# Nanobody variants against a Thermus thermophilus phosphodiesterase

The target is RNA 2',3'-cyclic phosphodiesterase from Thermus thermophilus.

Target sequence: MRLFYAVFLPEEVRAALVEAQTKVRPFRGWKPVPPHQLHLTLLFLGERPEEELPDYLALGHRLARLEAPFRARLRGTGYFPNEGTPRVWFAKAEAEGFLRLAEGLRAGVEELLGEEAVRIPGWDKPFKPHITLARRKAPAPRVPPVLFGLEWPVEGFALVRSELKPKGPVYTVLEKFSLRGEHGREQAQGPGERPEGD

Starting nanobody, numbered sequentially along the chain: EVQLVESGGGLVQPGGSLTLSCAASGFTIDLFIMAWYRQAPGKKRELVAGITLQLRTYYMDSVKGRFTISRDNAKNSVYLQMNSLRAEDTAVYYCAAHDIRRVGNKYWGQGTLVTVSS

Co-folded model of the target and the binder:
Amino acid sequence: MRLFYAVFLPEEVRAALVEAQTKVRPFRGWKPVPPHQLHLTLLFLGERPEEELPDYLALGHRLARLEAPFRARLRGTGYFPNEGTPRVWFAKAEAEGFLRLAEGLRAGVEELLGEEAVRIPGWDKPFKPHITLARRKAPAPRVPPVLFGLEWPVEGFALVRSELKPKGPVYTVLEKFSLRGEHGREQAQGPGERPEGD
Amino acid sequence: EVQLVESGGGLVQPGGSLTLSCAASGFTIDLFIMAWYRQAPGKKRELVAGITLQLRTYYMDSVKGRFTISRDNAKNSVYLQMNSLRAEDTAVYYCAAHDIRRVGNKYWGQGTLVTVSS
């Protein structure tokens, strides 16, 4: 299974990004990301054996219990790998919460896989929170920059399966993780019982 | 003592049905991802089905539409309903609990044998 953890966007944020995507319409060499696929990747896992799926579900739930909801901010646009070689046009997204989630997920995967984690494609690359707006498929000029003035609450993240199809990837959300911040403030009751997940 | 105890395995004809049960003791399953695995002779153990804290279920393609996983946290138990059984479903079936508080911490049952034979 090809897997990744991601933050999906509320409607107002998605609408602002879709409006920005209209800037690629004059340039046939840019292919916009479908609006329902707009997301911020927290951690890419690559191709993983299906038997590992419960471990990634457990890791997502663990972090969701530890991390509180937080606010994120859209910034301006940019390019990967850089402005001189514009292959991916993206919106910058900022929050310390993105960094904490990505670091916690990475640490959990290293705990699960040990040394095998380094074999995940891009494992050694720095985490740069962003939302891909369009990918260049043929020669095209740079898109005019866009500045955003939006903040939004990040209330959760998801584990997503990606399947590569001829017309592009198809995403399936396997689980949604709601950020709770703190759990276990209630006293434990009796042997073998725990407080409900409040 | 932490235990997972599987039951309900046995001999069944092709096209038949079985219900596997998994009873947990020494812990509560409410903060665990529960799963069934199986291992046929000479083969690697494989994931069959799983169920999350939010009751979302997932299945291997080979069992999808034939098997149903469920959990009952009040009874501290997990179930696997197996319908339309085939010879390739012959394996030892293991219940597993994946701890969400301590990632990588897992509990396993000793397994129950399912034999599908005409």
């Amino acid at each position: 299974m090809r897997l990744f953890y991601a933050v999906f966007l509320p409607e107002e944020v998605r609408a602002a990004l879709v409006e920005a995507q209209t800037k690629v319409r004059p340039f046939r060499g840019w292919k916009p990301v479908p609006p329902h696929q707009l997301h911020l990747t927290l951690l890419f896992l690559g191709e993983r054996p299906e038997e590992e799926l419960p471990d990634y579900l457990a890791l997502g739930h663990r972090l969701a219990r530890l991390e509180a909801p937080f606010r994120a901010r859209l910034r301006g646009t940019g390019y990967f790998p850089n402005e001189g070689t514009p292959r991916v046009w993206f919106a910058k997204a900022e929050a310390e919460g993105f960094l904490r989630l990505a670091e916690g997920l990475r640490a959990g995967v290293e705990e699960l896989l040990g040394e095998e984690a380094v074999r995940i494609p891009g494992w050694d690359k720095p985490f740069k929170p962003h939302i891909t707006l369009a990918r260049r498929k043929a020669p095209a000029p740079r898109v005019p920059p866009v500045l955003f003035g939006l903040e939004w609450p990040v209330e959760g993240f998801a584990l997503v399966r990606s399947e590569l199809k001829p017309k592009g990837p198809v995403y399936t959300v396997l689980e949604k993780f709601s950020l709770r911040g703190e759990h276990g403030r209630e006293q434990a009751q009796g042997p073998g019982e725990r407080p409900e997940g409040d | 003592e932490v235990q997972l105890v599987e039951s309900g395995g046995g001999l069944v004809q092709p096209g038949g049905s079985l219900t596997l049960s998994c009873a947990a003791s020494g812990f509560t399953i409410d903060l665990f991802i529960m799963a069934w695995y199986r291992q046929a002779p000479g083969k690697k153990r494989e994931l069959v089905a799983g169920i999350t804290l939010q009751l979302r279920t997932y299945y291997m393609d080979s069992v999808k539409g034939r098997f149903t996983i469920s959990r009952d946290n009040a009874k501290n138990s997990v179930y696997l309903q197996m319908n339309s059984l085939r010879a390739e479903d012959t394996a030892v079936y293991y219940c597993a609990a994946h701890d969400i508080r301590r990632v990588g911490n897992k509990y396993w049952g000793q397994g129950t044998l399912v034999t599908v034979s005409s």

Every structure and outcome here is computed, and none is a laboratory measurement.

## The CDR loops and the helical face

The first variant puts histidine in place of Thr52 and tryptophan in place of Gln54 in the binder's CDR2, and predicted affinity is lower. His52 keeps threonine's contacts with target Leu57 and Glu175. Trp54 still rests on target His61 but loses glutamine's hydrogen bond to the Lys176 backbone. Either that loss or the added bulk could be responsible, and the starting design remains the baseline.

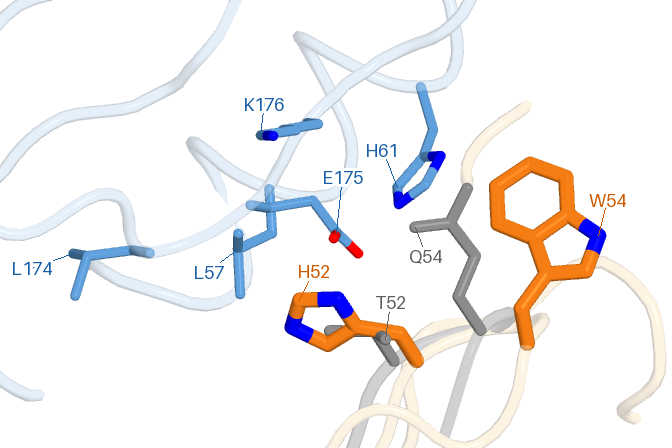
Histidine replacing Thr52 and tryptophan replacing Gln54, with old side chains gray, new ones orange, and target residues, including His61, Glu175 and Lys176, blue. Only one of the repeated predictions is pictured each time, with dashes for its possible hydrogen bonds; the description keeps to bonds found in a majority of the models.

Glutamate in place of Asp30 in CDR1 leaves computed binding about level. Neither acid holds a lasting contact with the target, so the extra length seems to have nothing to reach.

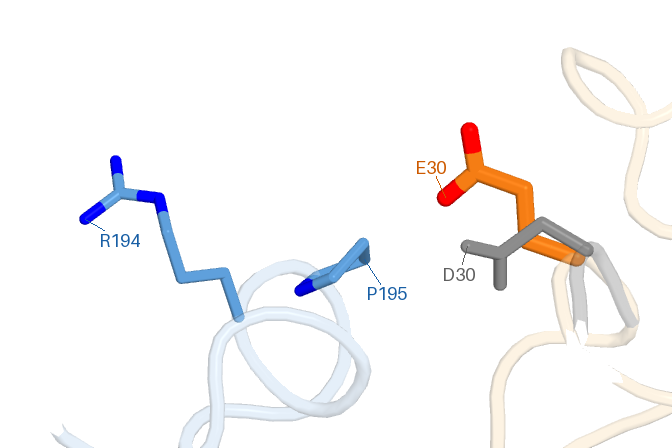
Glutamate replacing Asp30, shown with target Arg194 and Pro195.

Isoleucine in place of Val103 in CDR3 is slightly favored by the calculation. Valine sits against Leu59, Arg62 and Leu112 on the target's helices, and isoleucine keeps these while reaching Ala58 and Gly108. Its extra carbon probably fills this largely nonpolar patch more completely. The variant becomes the baseline.

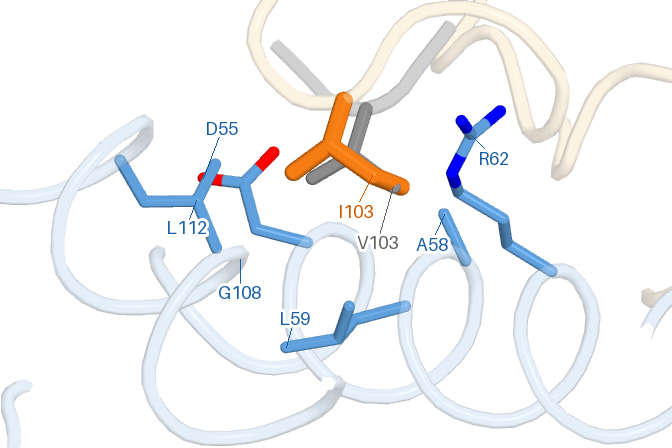
Isoleucine replacing Val103 among target Ala58, Leu59, Arg62, Gly108 and Leu112.

With glutamine in place of Ile33 in CDR1, predicted affinity hardly moves. Glutamine covers the same target residues, Pro54, Leu57 and Ala58, presumably using its aliphatic stem. The baseline keeps isoleucine.

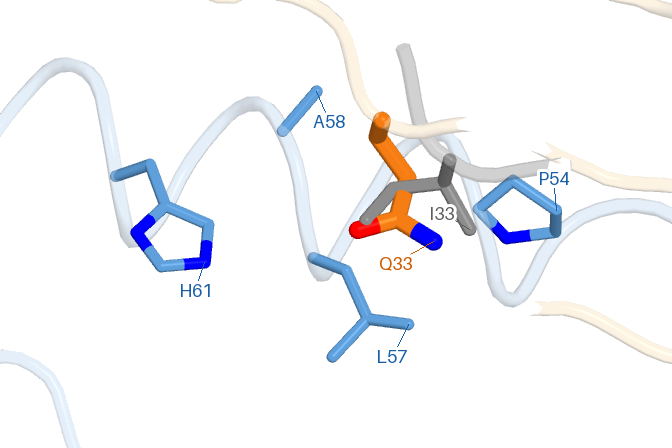
Glutamine replacing Ile33 beside target Pro54, Leu57 and Ala58.

Asparagine in place of Lys106 in CDR3 is about equal by the score. A salt bridge to target Asp55 becomes a hydrogen bond, suggesting that a neutral donor serves this carboxylate adequately. Lysine stays.

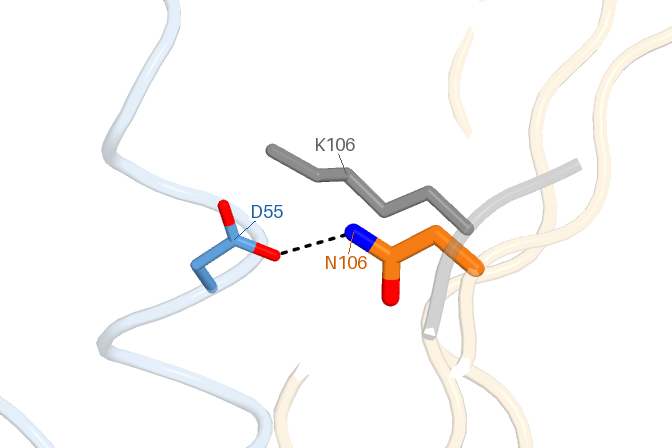
Asparagine replacing Lys106 beside target Asp55.

With isoleucine in place of Tyr58 in CDR2 and arginine in place of Ile103, computed binding goes down. Binder position 58 shifts from target Leu57 to target Leu53. Arg103 meets target Glu111, but gives up Ala58, Leu59, Gly108 and Leu112 and brings its positive charge close to Arg62. Lost packing and repulsion are plausible causes, although the two edits are not separated.

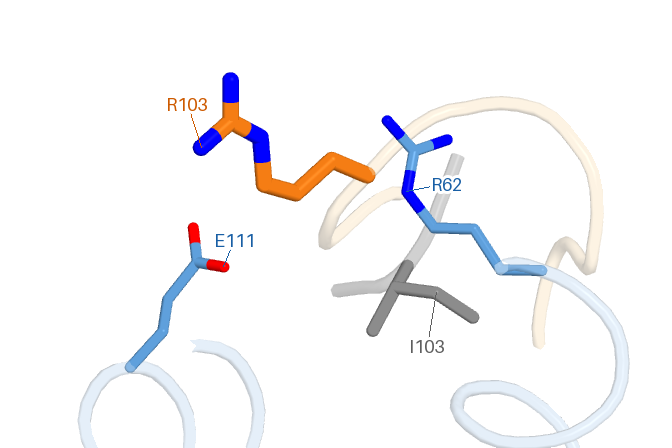
Arginine replacing Ile103 near target Arg62 and Glu111, with the old binder superposed on the new pose.

## The target strand and the surface around Pro54

Arginine in place of Tyr58, together with phenylalanine in place of His98 in CDR3, gives higher predicted affinity. Where tyrosine leans on target Leu57, arginine lies against Leu174 on a target strand and hydrogen-bonds to its backbone. Phe98 stays on target Pro54 and trades histidine's hydrogen bond with Asp55 for packing. The backbone bond and the larger, nonpolar ring may both contribute, and both edits enter the baseline.

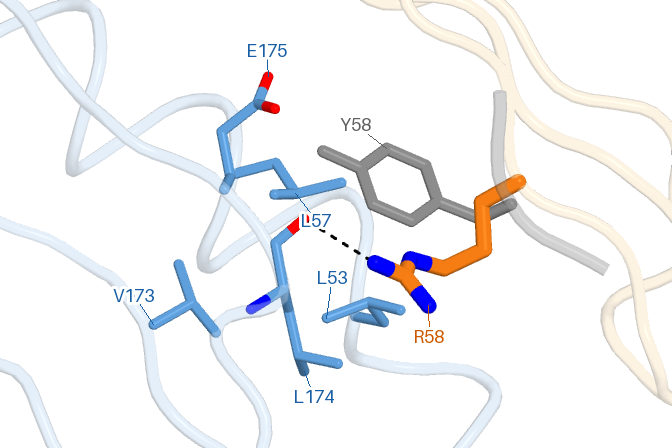
Arginine replacing Tyr58, with target Leu53, Leu57 and Leu174.

Phenylalanine in place of Arg58 and histidine in place of Phe98 make little difference to computed binding. Phe58 leaves the strand for target Leu53, Pro54 and Leu57, while His98 recovers its bond to target Asp55. Aromatic packing on the helix may compensate for the lost strand contact. Neither edit is kept.

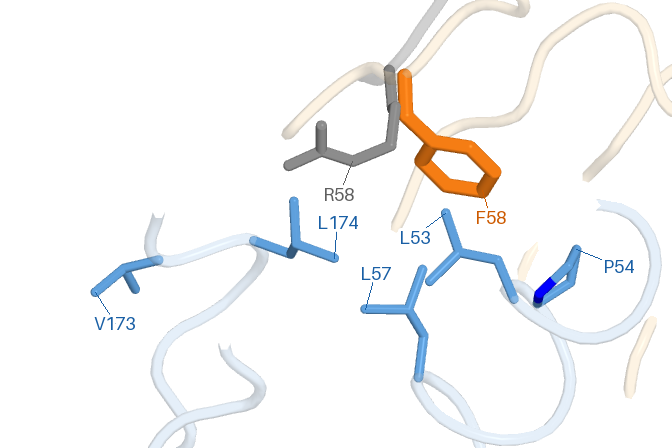
Phenylalanine replacing Arg58, with target Leu53, Pro54, Leu57 and Leu174.

Phenylalanine in place of Ile33 and methionine in place of Ala35, both in CDR1, are strongly disfavored by the calculation. In the baseline, Ile33 lies on target Leu57 and Ala58, and Ala35 just grazes target Pro54. The variant cannot be placed reliably on the target, so crowding by the larger side chains is only an inference.

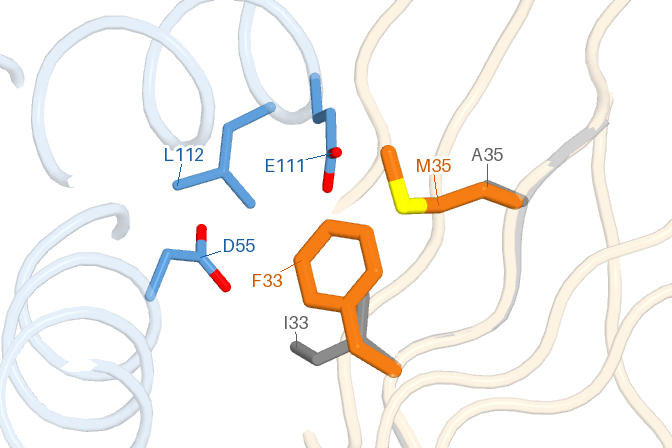
Phenylalanine replacing Ile33 and methionine replacing Ala35, with target Asp55, Glu111 and Leu112 and the old binder superposed on the new pose.

## CDR3 and its neighbouring loops

Predicted affinity is essentially unchanged with glutamate in place of Arg101 in CDR3. Arginine only brushes target Arg62, and glutamate bonds to it through the binder's backbone, which may explain why reversing the charge matters so little. The baseline stands.

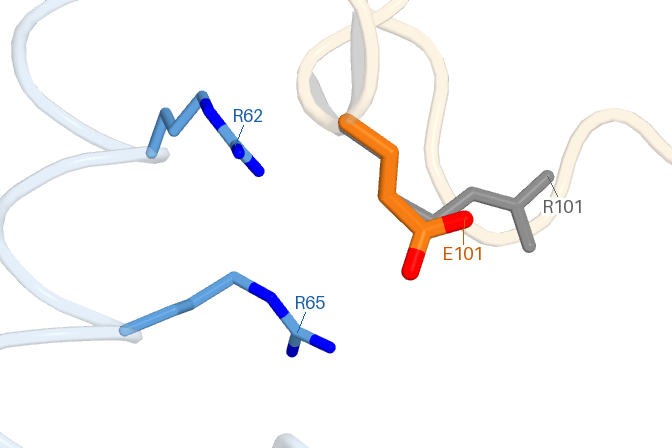
Glutamate replacing Arg101 near target Arg62 and Arg65.

Tyrosine in place of Asp30 with proline in place of Phe98 sends computed binding sharply down. Asp30 has no regular partner, whereas Phe98 covers target Pro54 and Asp55. Proline removes that aromatic ring and constrains the backbone, so it may distort CDR3, but the modelled complex is too uncertain to show this or to clear the tyrosine.

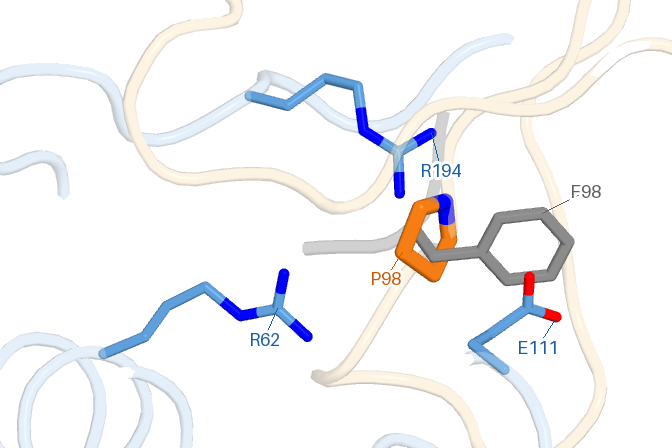
Proline replacing Phe98, with target Arg62, Glu111 and Arg194 and the old binder superposed on the new pose.

A variant with leucine in place of both Ile33 and Asp99 is far inferior by the score. Beforehand, Ile33 contacts target Leu57 and Ala58, and Asp99 in CDR3 only skims that alanine. Afterwards, no dependable binding arrangement emerges. Asp99 might support the loop's shape, but the contacts do not explain the drop.

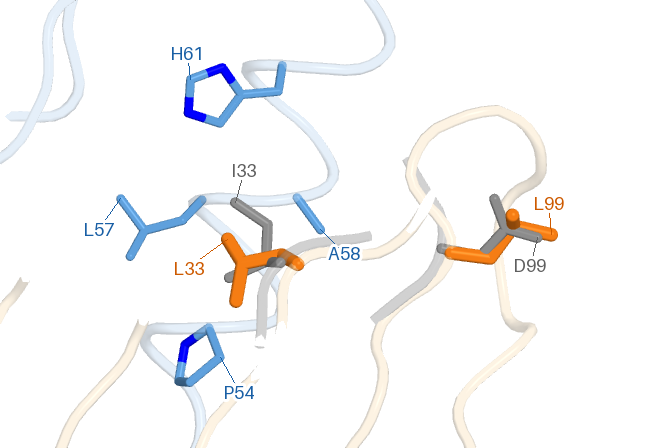
Leucines replacing Ile33 and Asp99, with target Pro54, Leu57, Ala58 and His61.

With glycine in place of Arg56 in CDR2 and phenylalanine in place of Asp99, predicted affinity is much lower. Glycine forfeits the salt bridge to target Glu175, and binder Arg58 loses its hydrogen bond to the strand. Phe99 meets Gly192 and Glu193 in the target's C-terminal tail. A looser CDR2, a disturbed CDR3 or both could account for the result.

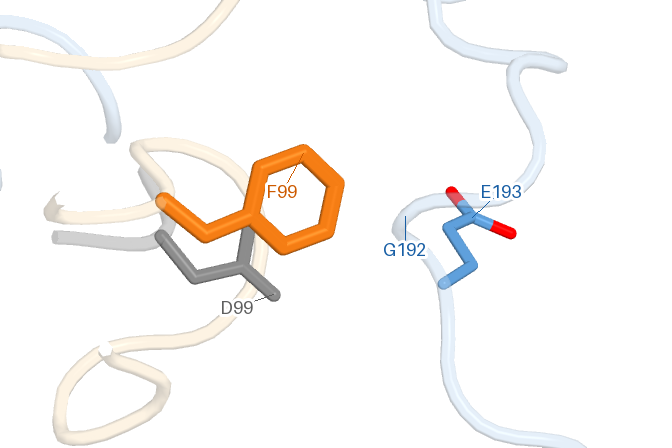
Phenylalanine replacing Asp99 beside target Gly192 and Glu193.

The calculation is largely indifferent to methionine in place of Arg58 combined with tryptophan in place of Arg101. Met58 exchanges target Leu174 for target Leu53 and Leu57, natural partners for a flexible hydrophobic chain. Trp101 bonds through its backbone to target Arg62 and spreads over Gly184, Arg185 and Ala188 in the tail. The added surface brings no net benefit, and neither edit is retained.

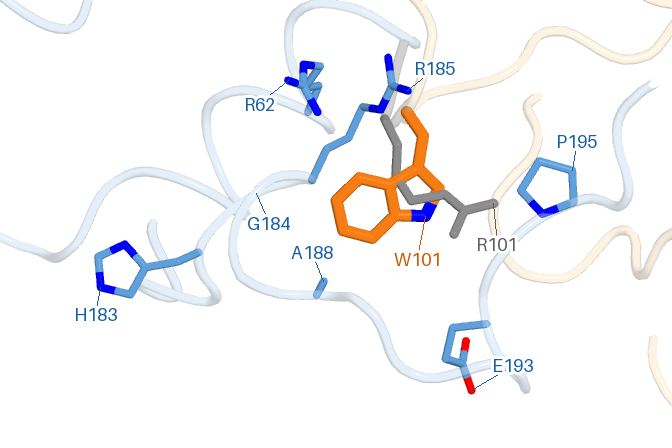
Tryptophan replacing Arg101, with target Arg62, Gly184, Arg185 and Ala188.

Histidine in place of Phe98 and valine in place of Ile100 leave computed binding about where it was. His98 again hydrogen-bonds to target Asp55. Val100 keeps target Ala58 and His61 and touches Arg62 instead of Arg65. These look like roughly even exchanges, and the baseline is unchanged.

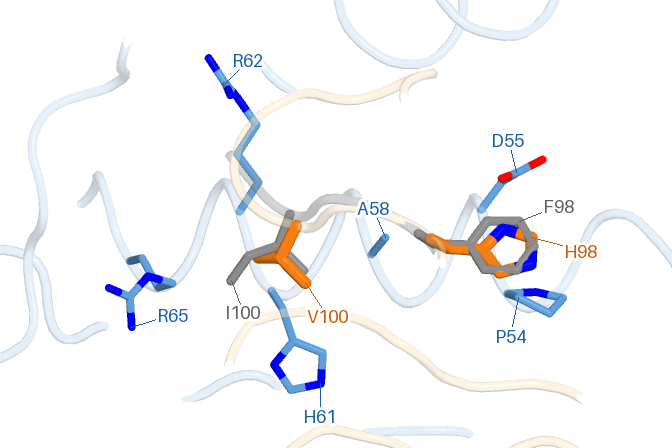
Valine replacing Ile100 and histidine replacing Phe98, with target Pro54, Asp55, Ala58, His61 and Arg62.

## CDR2 and the adjoining helices

Tyrosine in place of Arg58 with valine in place of Ile103 roughly ties the baseline by the score. Valine gives up target Ala58 and Gly108, while tyrosine spans target Leu53, Leu57 and Leu174 and preserves the backbone hydrogen bond. Its broader contact may offset the small cost expected from valine. Both edits are set aside.

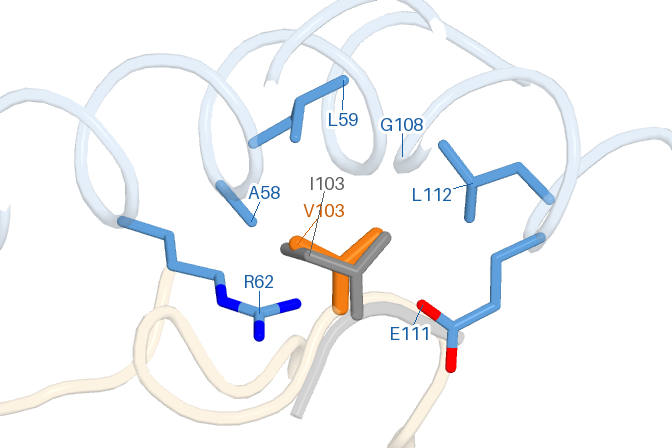
Valine replacing Ile103 among target Ala58, Leu59, Gly108 and Leu112.

With threonine in place of Arg56 and valine in place of Ile100, computed binding goes up. Threonine replaces the salt bridge to target Glu175 with a hydrogen bond and direct packing, and Val100 again shifts from target Arg65 to Arg62. Binder Leu53 and Gln54 also regain contact with target His61, suggesting that the shorter side chains let CDR2 settle closer. Neither edit is tested alone, and both join the baseline.

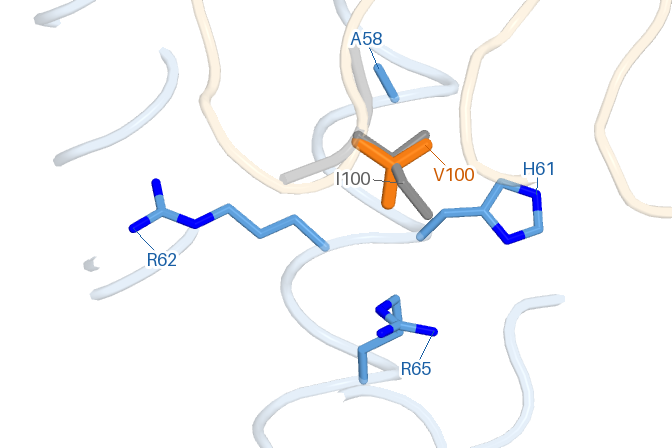
Valine replacing Ile100 beside target Ala58, His61, Arg62 and Arg65.

Tyrosine in place of Arg58, now as a single edit, yields similar predicted affinity. The ring lies on target Leu53 and Leu57 instead of bonding to Leu174, so helix packing and strand contact appear interchangeable here. Arginine stays, although this result cautions against crediting it alone for the earlier gain with Phe98.

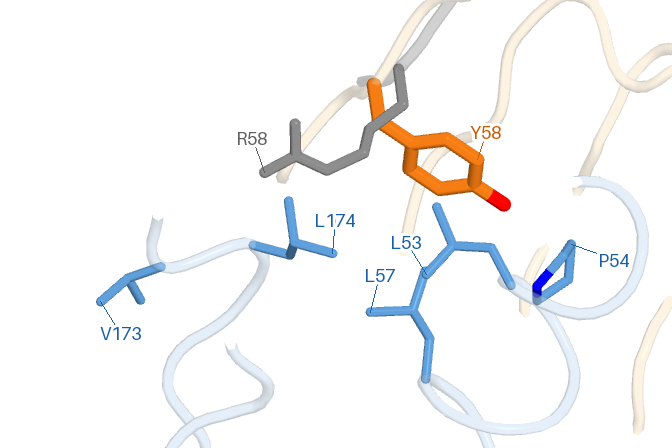
Tyrosine replacing Arg58, with target Leu53, Leu57 and Leu174.

Histidine in place of both Thr28 in CDR1 and Thr52 is disfavored by the calculation. Position 28, previously without a stable partner, reaches target Glu196. His52 keeps the bond to target Glu175 and adds Leu57, but binder Thr56 loses its own bond to Glu175 and binder Gln54 leaves target His61. The ring may displace its neighbours, though His52 is never tested by itself.

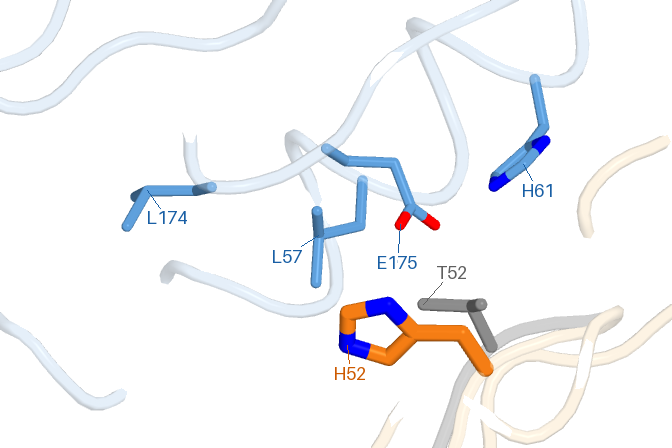
Histidine replacing Thr52 near target Leu57, His61 and Glu175.

## The whole interface

The best design overall carries Thr56, Arg58, Phe98, Val100 and Ile103. Its predicted affinity is far higher than the starting design's, and its interface is modelled with confidence.

Final sequence: EVQLVESGGGLVQPGGSLTLSCAASGFTIDLFIMAWYRQAPGKKRELVAGITLQLTTRYMDSVKGRFTISRDNAKNSVYLQMNSLRAEDTAVYYCAAFDVRRIGNKYWGQGTLVTVSS

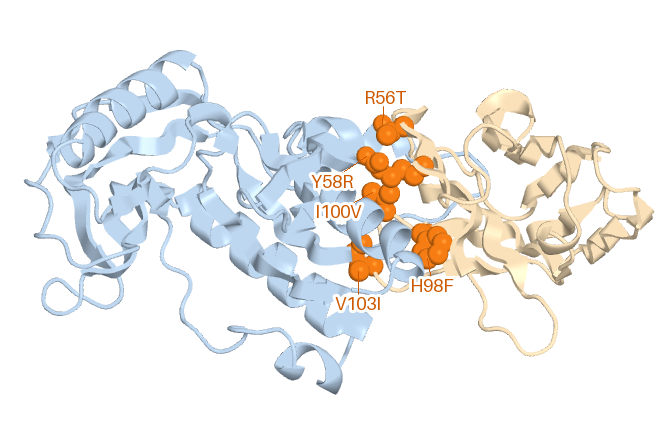
The final complex, with the target pale blue, the binder pale orange and side chains that differ from the start as orange spheres.

Against the target's helices, the predictions favor compact hydrophobic side chains: isoleucine at binder position 103, valine or isoleucine at 100, and isoleucine at 33, where glutamine also serves. Position 98 suits a phenylalanine or histidine ring over target Pro54, and 106 suits a hydrogen-bond donor for target Asp55. Binder framework residues Tyr37 and Leu47, never edited, contact target Glu51 and Pro54 respectively.

Along the strand, the predictions favor small polar side chains at binder positions 52 and 56 to engage target Glu175, with Gln54 bonding to the target's Lys176 backbone. Position 58 accepts either arginine reaching the strand or an aromatic residue or methionine lying on the helix.

The calculation argues against arginine at 103, proline at 98, hydrophobic replacements for Asp99, glycine at 56, and added bulk at 33, 35, 52 and 54, though each warning comes from paired edits. Contacts with the target's tail vary from one variant to the next and accompany no predicted gain, so the helices and strand look the better surfaces to design against.